Sequence edits in a nanobody designed against a Desulfuromonadales carrier domain-containing protein

The target was a carrier domain-containing protein from Desulfuromonadales.

Target sequence: MDLIDEMKEILLKVGVEESVVKELSQYLPLAGHVLDSMAYTEFMVALEERYGIKLLDPEAAFIKSLSDIKKEILEKRS

Starting nanobody, numbered sequentially along the chain: QVQLVESGGGSVQAGGSLRLSCAASGTTSNIYLLGWFRQAPGKEREGVAALTPGDGETYYADSVKGRFTVSLDNAKNTVYLQMNSLKPEDTALYYCAAYIILAEVRRSRLFKEYWGQGTQVTVSA

Modelled complex:
């Protein structure tokens, strides 16, 4: 229903531990803080496939939280 | 346990400056990340700036880059947000948050988060 909930379901599907996903703040930056680089890349690829958009940017200046990714998804789908 | 108290909010005209403070108390030696967030009426809370005390790295949202500076005074356990060139769209309730690592769990980390009560910033045209 909510995009944050959908993204958390995808985190579970790519193998992030349920305890981490359940308690994950939508405001906490992901890459290198919550998730290692492998898990982050797998998650972002899964999101790109689910929503049909480009999200991965190796030159991104700001490390994204779930809430940042939600905003980007909504912007790119409009 | 960590407690966070924000201060420094107020009203200012567009183009003005404000400096927010967030004083951390309690078991502060284990704080992994300190962040500033904001929420305007009718909008979702968003990240503004963050700092990792361990290495001093700073992070900024694109909308504030070049205008806002986050810094830390370790002696006072206080994180600051210097806001310059303020715009009406910066009007929001500003929150400080602290994150402590609870566990390392298979390619990921579990965090405990703490929030302050917020301080209002109002920028008039």

All structures and effects on binding were predicted by computer rather than measured.

1. The first variant combined Gly54Ala in CDR2 with Phe111Tyr in CDR3, and the predicted effect was strongly negative. In the starting design, Gly54 had no consistent contact with the target, whereas Phe111 lay against target Leu28, His33 and Val34. The variant could not be placed on the target with confidence. A hydroxyl may be hard to accommodate in that largely nonpolar patch, but the edits could not be judged separately here.

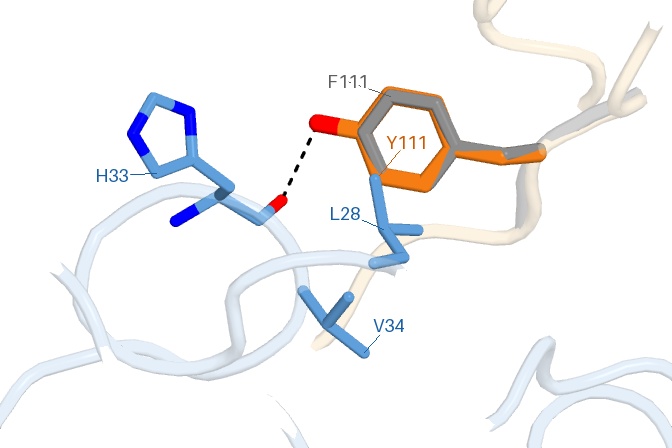
Phe111Tyr near Leu28, His33 and Val34, with the old side chain in gray, the new one in orange and the target's residues in blue. Here and below, any dashes link polar atoms that lie close in one sampled model; the description keeps to bonds found in a majority of the models.

2. With Tyr99Arg and Leu110Val, both in CDR3, predicted binding was greatly reduced. Tyr99 had rested on target Leu28, and Leu110 on target Val20 and Glu23. No reliable complex emerged. A charged arginine is a poor chemical match for leucine, and valine has less reach than the side chain it replaced, so either edit could have contributed.

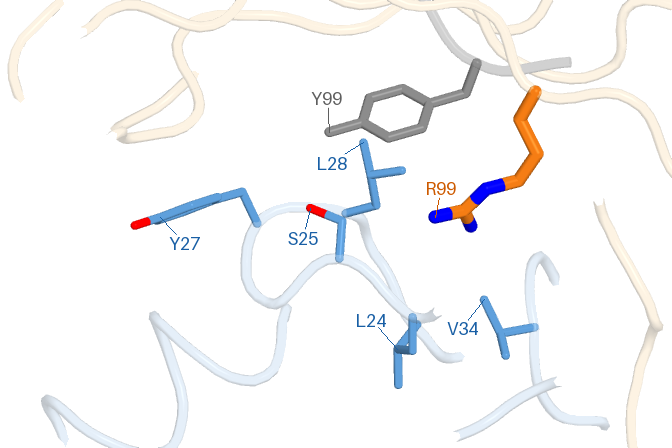
Tyr99Arg with target Leu24, Ser25, Tyr27, Leu28 and Val34.

3. Leu110Ala alone left predicted binding essentially unchanged. Alanine still touched target Val20 but no longer reached Glu23. The full leucine side chain therefore appeared dispensable at this helical part of the target. The edit offered no gain and was not carried forward.

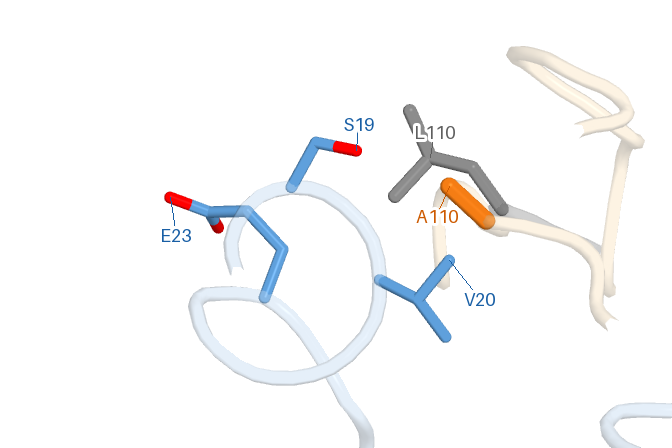
Leu110Ala with target Ser19, Val20 and Glu23.

4. Phe111Tyr, made by itself, had a large negative predicted effect. Where phenylalanine had fitted against target Leu28, His33 and Val34, tyrosine gave no dependable binding arrangement. The added hydroxyl was thus enough to account for the result of variant 1, possibly because it crowded a closely fitted site.

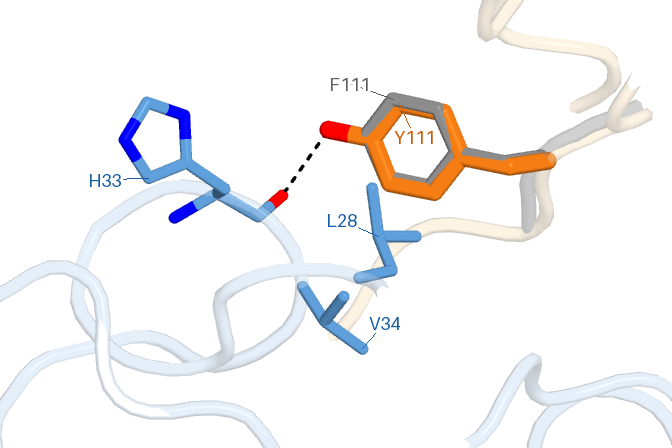
Phe111Tyr with target Leu28, His33 and Val34.

5. Arg109Trp in CDR3 sharply reduced predicted binding. Arg109 had hydrogen-bonded to the backbone of target His33, and its own backbone had paired with that of target Val34. The variant's position on the target was uncertain. A broad, rigid indole may not fit along this target loop as a slender, flexible arginine does.

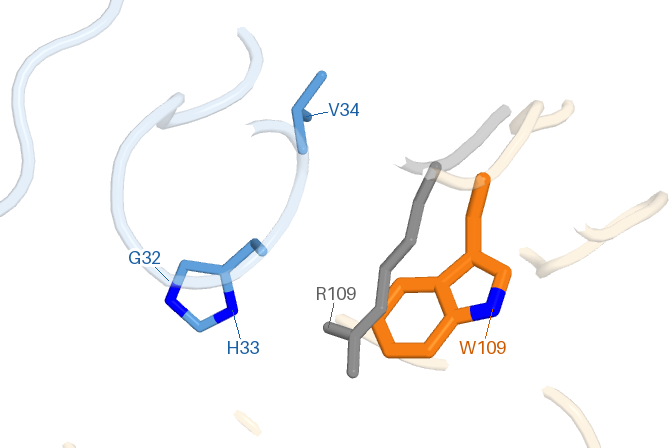
Arg109Trp with target Gly32, His33 and Val34.

6. Thr52Gln in CDR2 was paired with Arg106Asn in CDR3, and predicted binding stayed about the same. The longer glutamine settled against target His33, which threonine had only grazed. Asn106 gave up the arginine's salt bridge to target Glu17 and found no lasting partner. A gain may have offset a loss, or both may have mattered little. Neither edit was kept.

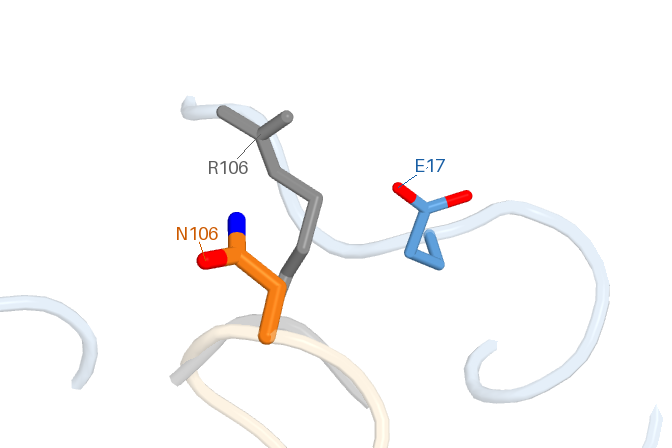
Arg106Asn with target Glu17.

7. For Tyr32Leu in CDR1 together with Leu110Ile, the predicted effect was strongly negative. Tyr32 had both stacked against and hydrogen-bonded to target His33, while Leu110 had covered target Val20 and Glu23. The variant yielded no trustworthy complex. Leucine at position 32 has neither a ring nor a polar group, which offers a plausible explanation, although the different branching of isoleucine at 110 could also have played a part.

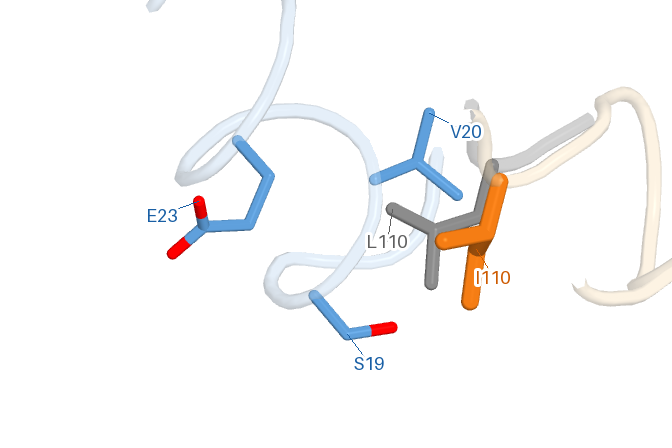
Leu110Ile with target Ser19, Val20 and Glu23.

8. Predicted binding was reduced by Tyr59Ala in CDR2 combined with Tyr99Gly. Ala59 kept the tyrosine's contact with target Phe62 but not with Ile63, and Gly99 no longer engaged target Leu28. Elsewhere, binder Phe37 shifted from target Tyr27 to Pro29, and binder Thr52 met target Phe62. Binder Leu33 left target Pro29, and the salt bridge from binder Glu44 to target Lys70 was lost. Removing both rings apparently let the nanobody settle differently, with the share due to each edit unresolved.

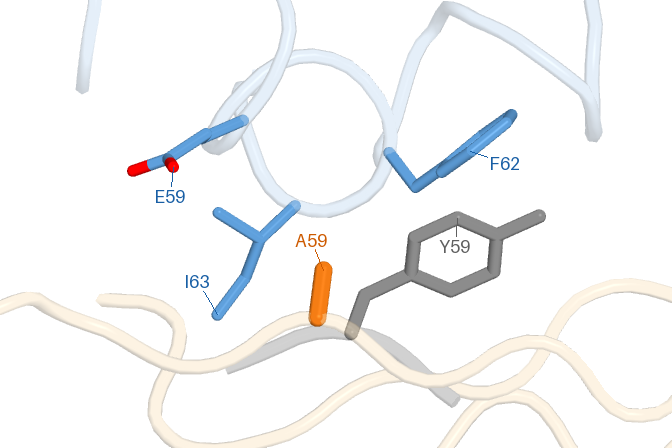
Tyr59Ala with target Glu59, Phe62 and Ile63, showing the old binder laid onto the new pose.

9. The charge reversal Arg107Glu in CDR3 had a negative predicted effect. Arg107 had formed a salt bridge and a backbone hydrogen bond with target Asp36 and had lain against Asp36 and Ala39. Glutamate lost these interactions and put a negative charge close to Asp36, so repulsion probably added to the cost. The starting sequence remained the best design so far.

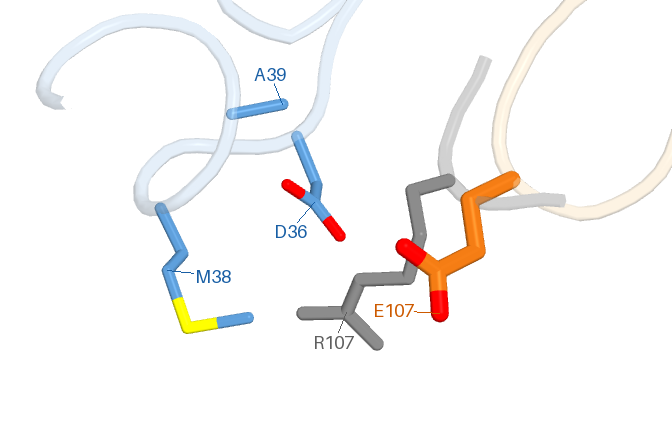
Arg107Glu with target Asp36, Met38 and Ala39.

10. Tyr59Glu improved predicted binding. Tyrosine had leaned on target Phe62 and Ile63, whereas glutamate kept the Ile63 contact and added a hydrogen bond to target His33. Binder Ala61 now met target Phe62, while binder Leu33 lost touch with target Pro29. The carboxylate probably helped by giving the histidine a polar partner while the nearby hydrophobic residues stayed in contact with the binder. This variant became the best design so far, and later variants carried Glu59 as their starting point.

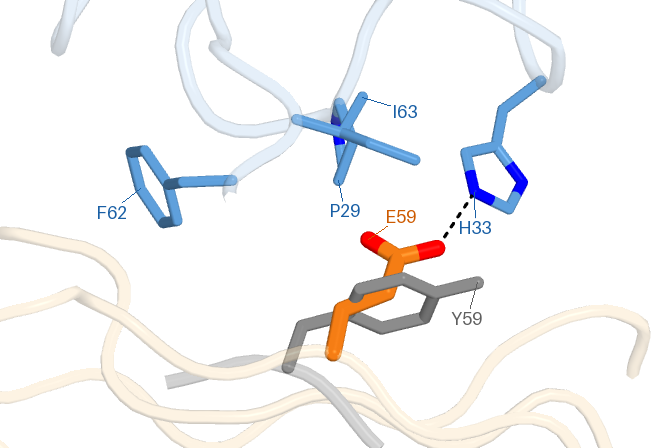
Tyr59Glu with target Pro29, His33, Phe62 and Ile63.

11. Tyr32Phe reduced predicted binding by a wide margin. The ring still lay against target His33, but the hydrogen bond disappeared with the hydroxyl. Binder Arg107 also lost its packing and salt bridge with target Asp36, and binder Ala61 left target Phe62. New contacts from binder Leu33, Arg107 and Leu110 to target Pro29, the Val14 backbone and Ser19, respectively, did not compensate. The result suggested that a ring alone was insufficient at position 32.

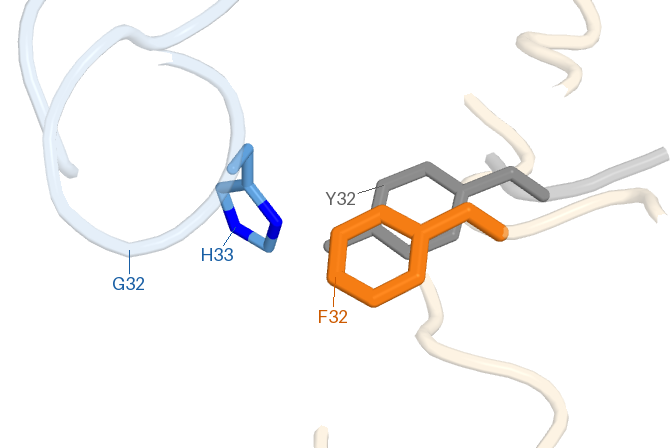
Tyr32Phe with target Gly32 and His33.

12. With Tyr32His, predicted binding was about level with that of the best design so far. Histidine preserved the hydrogen bond to target His33 without the tyrosine's packing. Binder Leu33 regained target Pro29, and binder Arg109 bonded to the backbone of target Gly32. As in variant 11, binder Ala61 left target Phe62 and binder Arg107 lost its salt bridge to target Asp36. Because those losses were shared, the hydrogen bond at position 32 was the likeliest reason for the different outcomes. Tyr32 was retained.

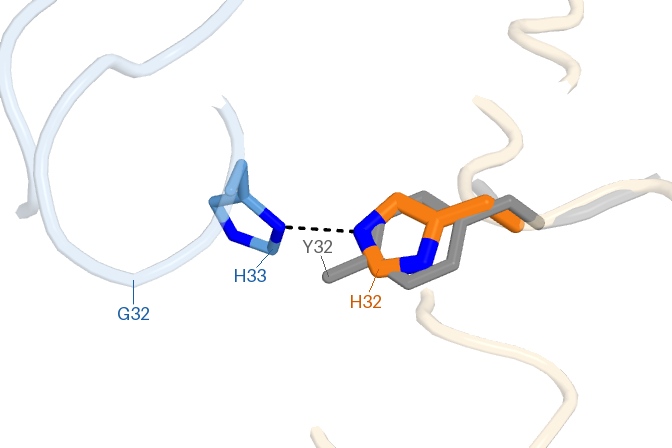
Tyr32His with target Gly32 and His33.

13. The predicted effect of Leu34Val in CDR1 plus Phe111Tyr was strongly negative. Neither residue at binder position 34 made regular contact with the target. Tyr111 stayed against target Leu28, His33 and Val34 and added a hydrogen bond to the His33 backbone, while binder Arg109 lost its own bond to that backbone. The hydroxyl may simply have displaced an existing partner, though this exchange hardly explained so large a decline. Variant 4 pointed to Tyr111 as the probable cause.

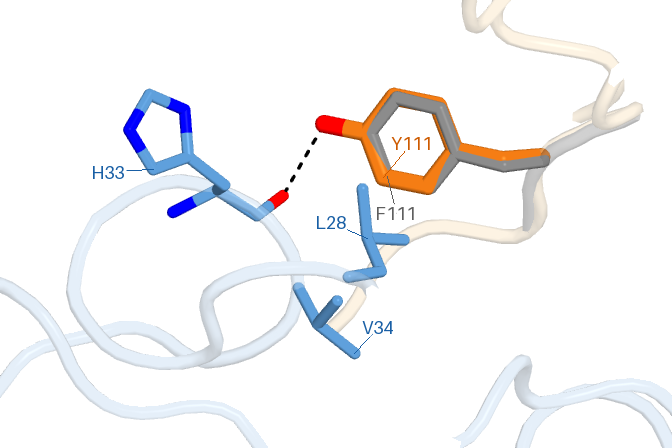
Phe111Tyr with target Leu28, His33 and Val34.

14. The adjacent CDR3 edits Val105Tyr and Arg106Pro had a positive predicted effect. In the best design so far, Val105 touched only target Glu17, and Arg106 no longer held a steady contact. Tyr105 spread across target Glu17 and Val20 and hydrogen-bonded to Ser19, while Pro106 just brushed Glu17 and Asp36. Binder Ser108 gained a hydrogen bond to target Glu17, and binder Leu33 returned to target Pro29. Binder Arg107 bonded to the backbone of target Val14, giving up its salt bridge to Asp36 and its packing on Asp36 and Met38. Tyrosine plausibly suited this mixed polar and nonpolar surface, and proline may have stiffened the loop, but neither was tested alone. Both were carried forward in the new best design so far.

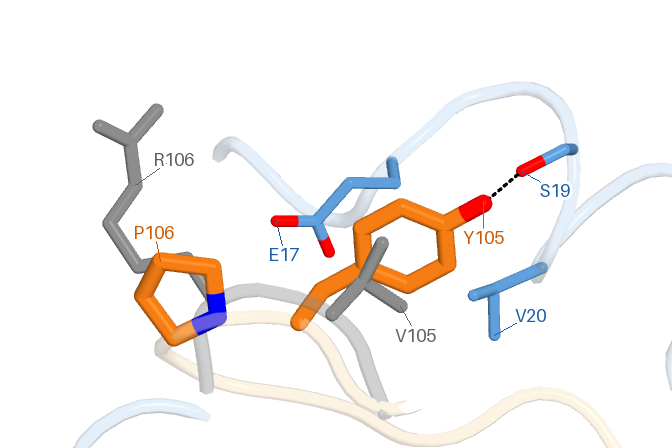
Val105Tyr and Arg106Pro with target Glu17, Ser19 and Val20.

15. When Arg109Trp was made in this background, predicted binding was greatly reduced. Tryptophan kept the arginine's backbone hydrogen bond with target Val34 and added packing against Val34, Leu35 and Asp36. These contacts did not explain the decline. Together with variant 5, the result suggested that the site disfavored a bulky ring or benefited from a positive charge near target Asp36.

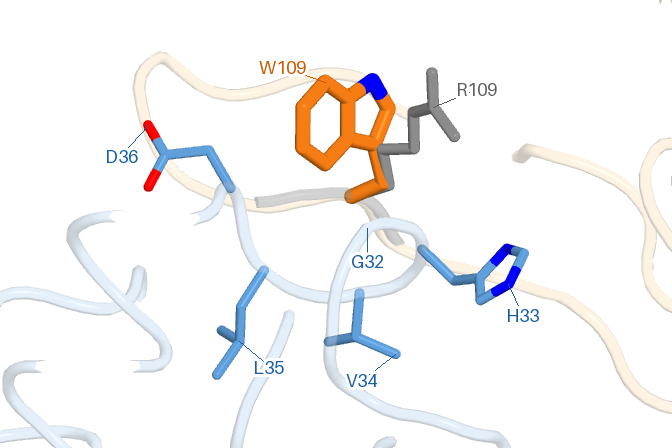
Arg109Trp with target Gly32, His33, Val34, Leu35 and Asp36.

16. Glu59Trp combined with Arg109Tyr also had a large negative predicted effect. Trp59 covered target Phe62 and Ile63 but lacked the glutamate's hydrogen bond to target His33. Tyr109 preserved the backbone pairing with target Val34. The edits were not separated, although the outcome agreed with both the advantage of Glu59 over an aromatic residue and the poor tolerance of a ring at 109.

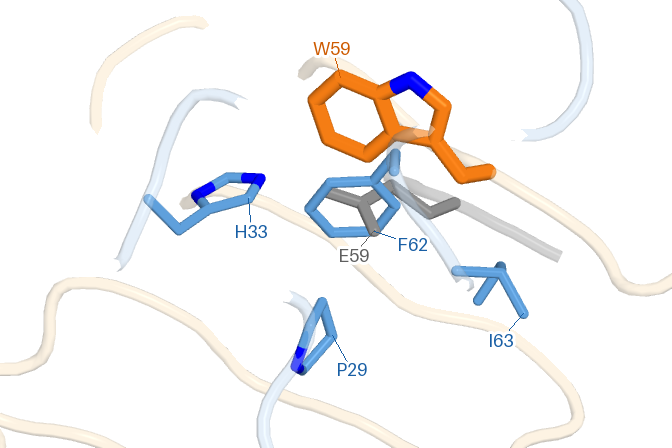
Glu59Trp with target Pro29, His33, Phe62 and Ile63.

The best design overall was variant 14, which carried Tyr59Glu, Val105Tyr and Arg106Pro. Its predicted binding was much improved over the start, and its modelled interface was of moderate confidence.

Final sequence: QVQLVESGGGSVQAGGSLRLSCAASGTTSNIYLLGWFRQAPGKEREGVAALTPGDGETEYADSVKGRFTVSLDNAKNTVYLQMNSLKPEDTALYYCAAYIILAEYPRSRLFKEYWGQGTQVTVSA

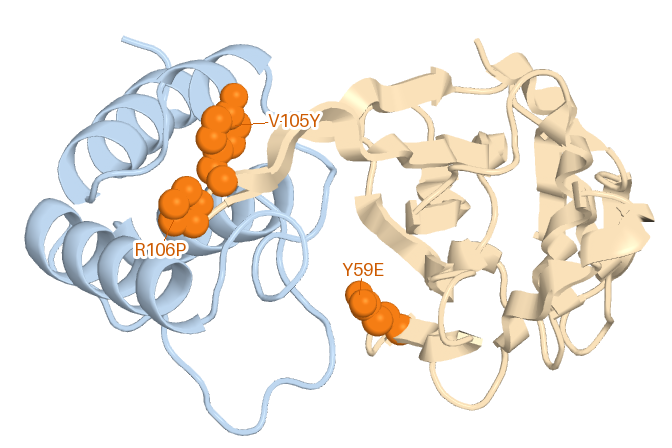
The whole final complex, with the target in pale blue, the binder in pale orange and the side chains that differ from the start as orange spheres.

The predictions favored a binder that surrounded target His33 with hydrogen-bonding partners: tyrosine or histidine at position 32 and glutamate at 59. They favored phenylalanine at 111 against target Leu28, His33 and Val34, with Tyr99 also resting on Leu28. Arginine was preferred at 109, whose backbone paired with target Val34, and at 107, which in the final model bonded to the backbones of target Val14 and Asp36 and formed a salt bridge with Glu42. Tyr105 and Pro106 were favored as a pair near target Glu17, Ser19 and Val20, while position 110 tolerated alanine. Binder Phe37, Arg45 and Trp115 on target Tyr27, Glu44 on target Lys70 and Glu113 on target Ser25 also formed part of the interface but were never edited. The predictions argued against losing the polar group at 32, adding a hydroxyl at 111, placing a negative charge at 107 or introducing a large aromatic side chain at 109, even where such an edit created new contacts.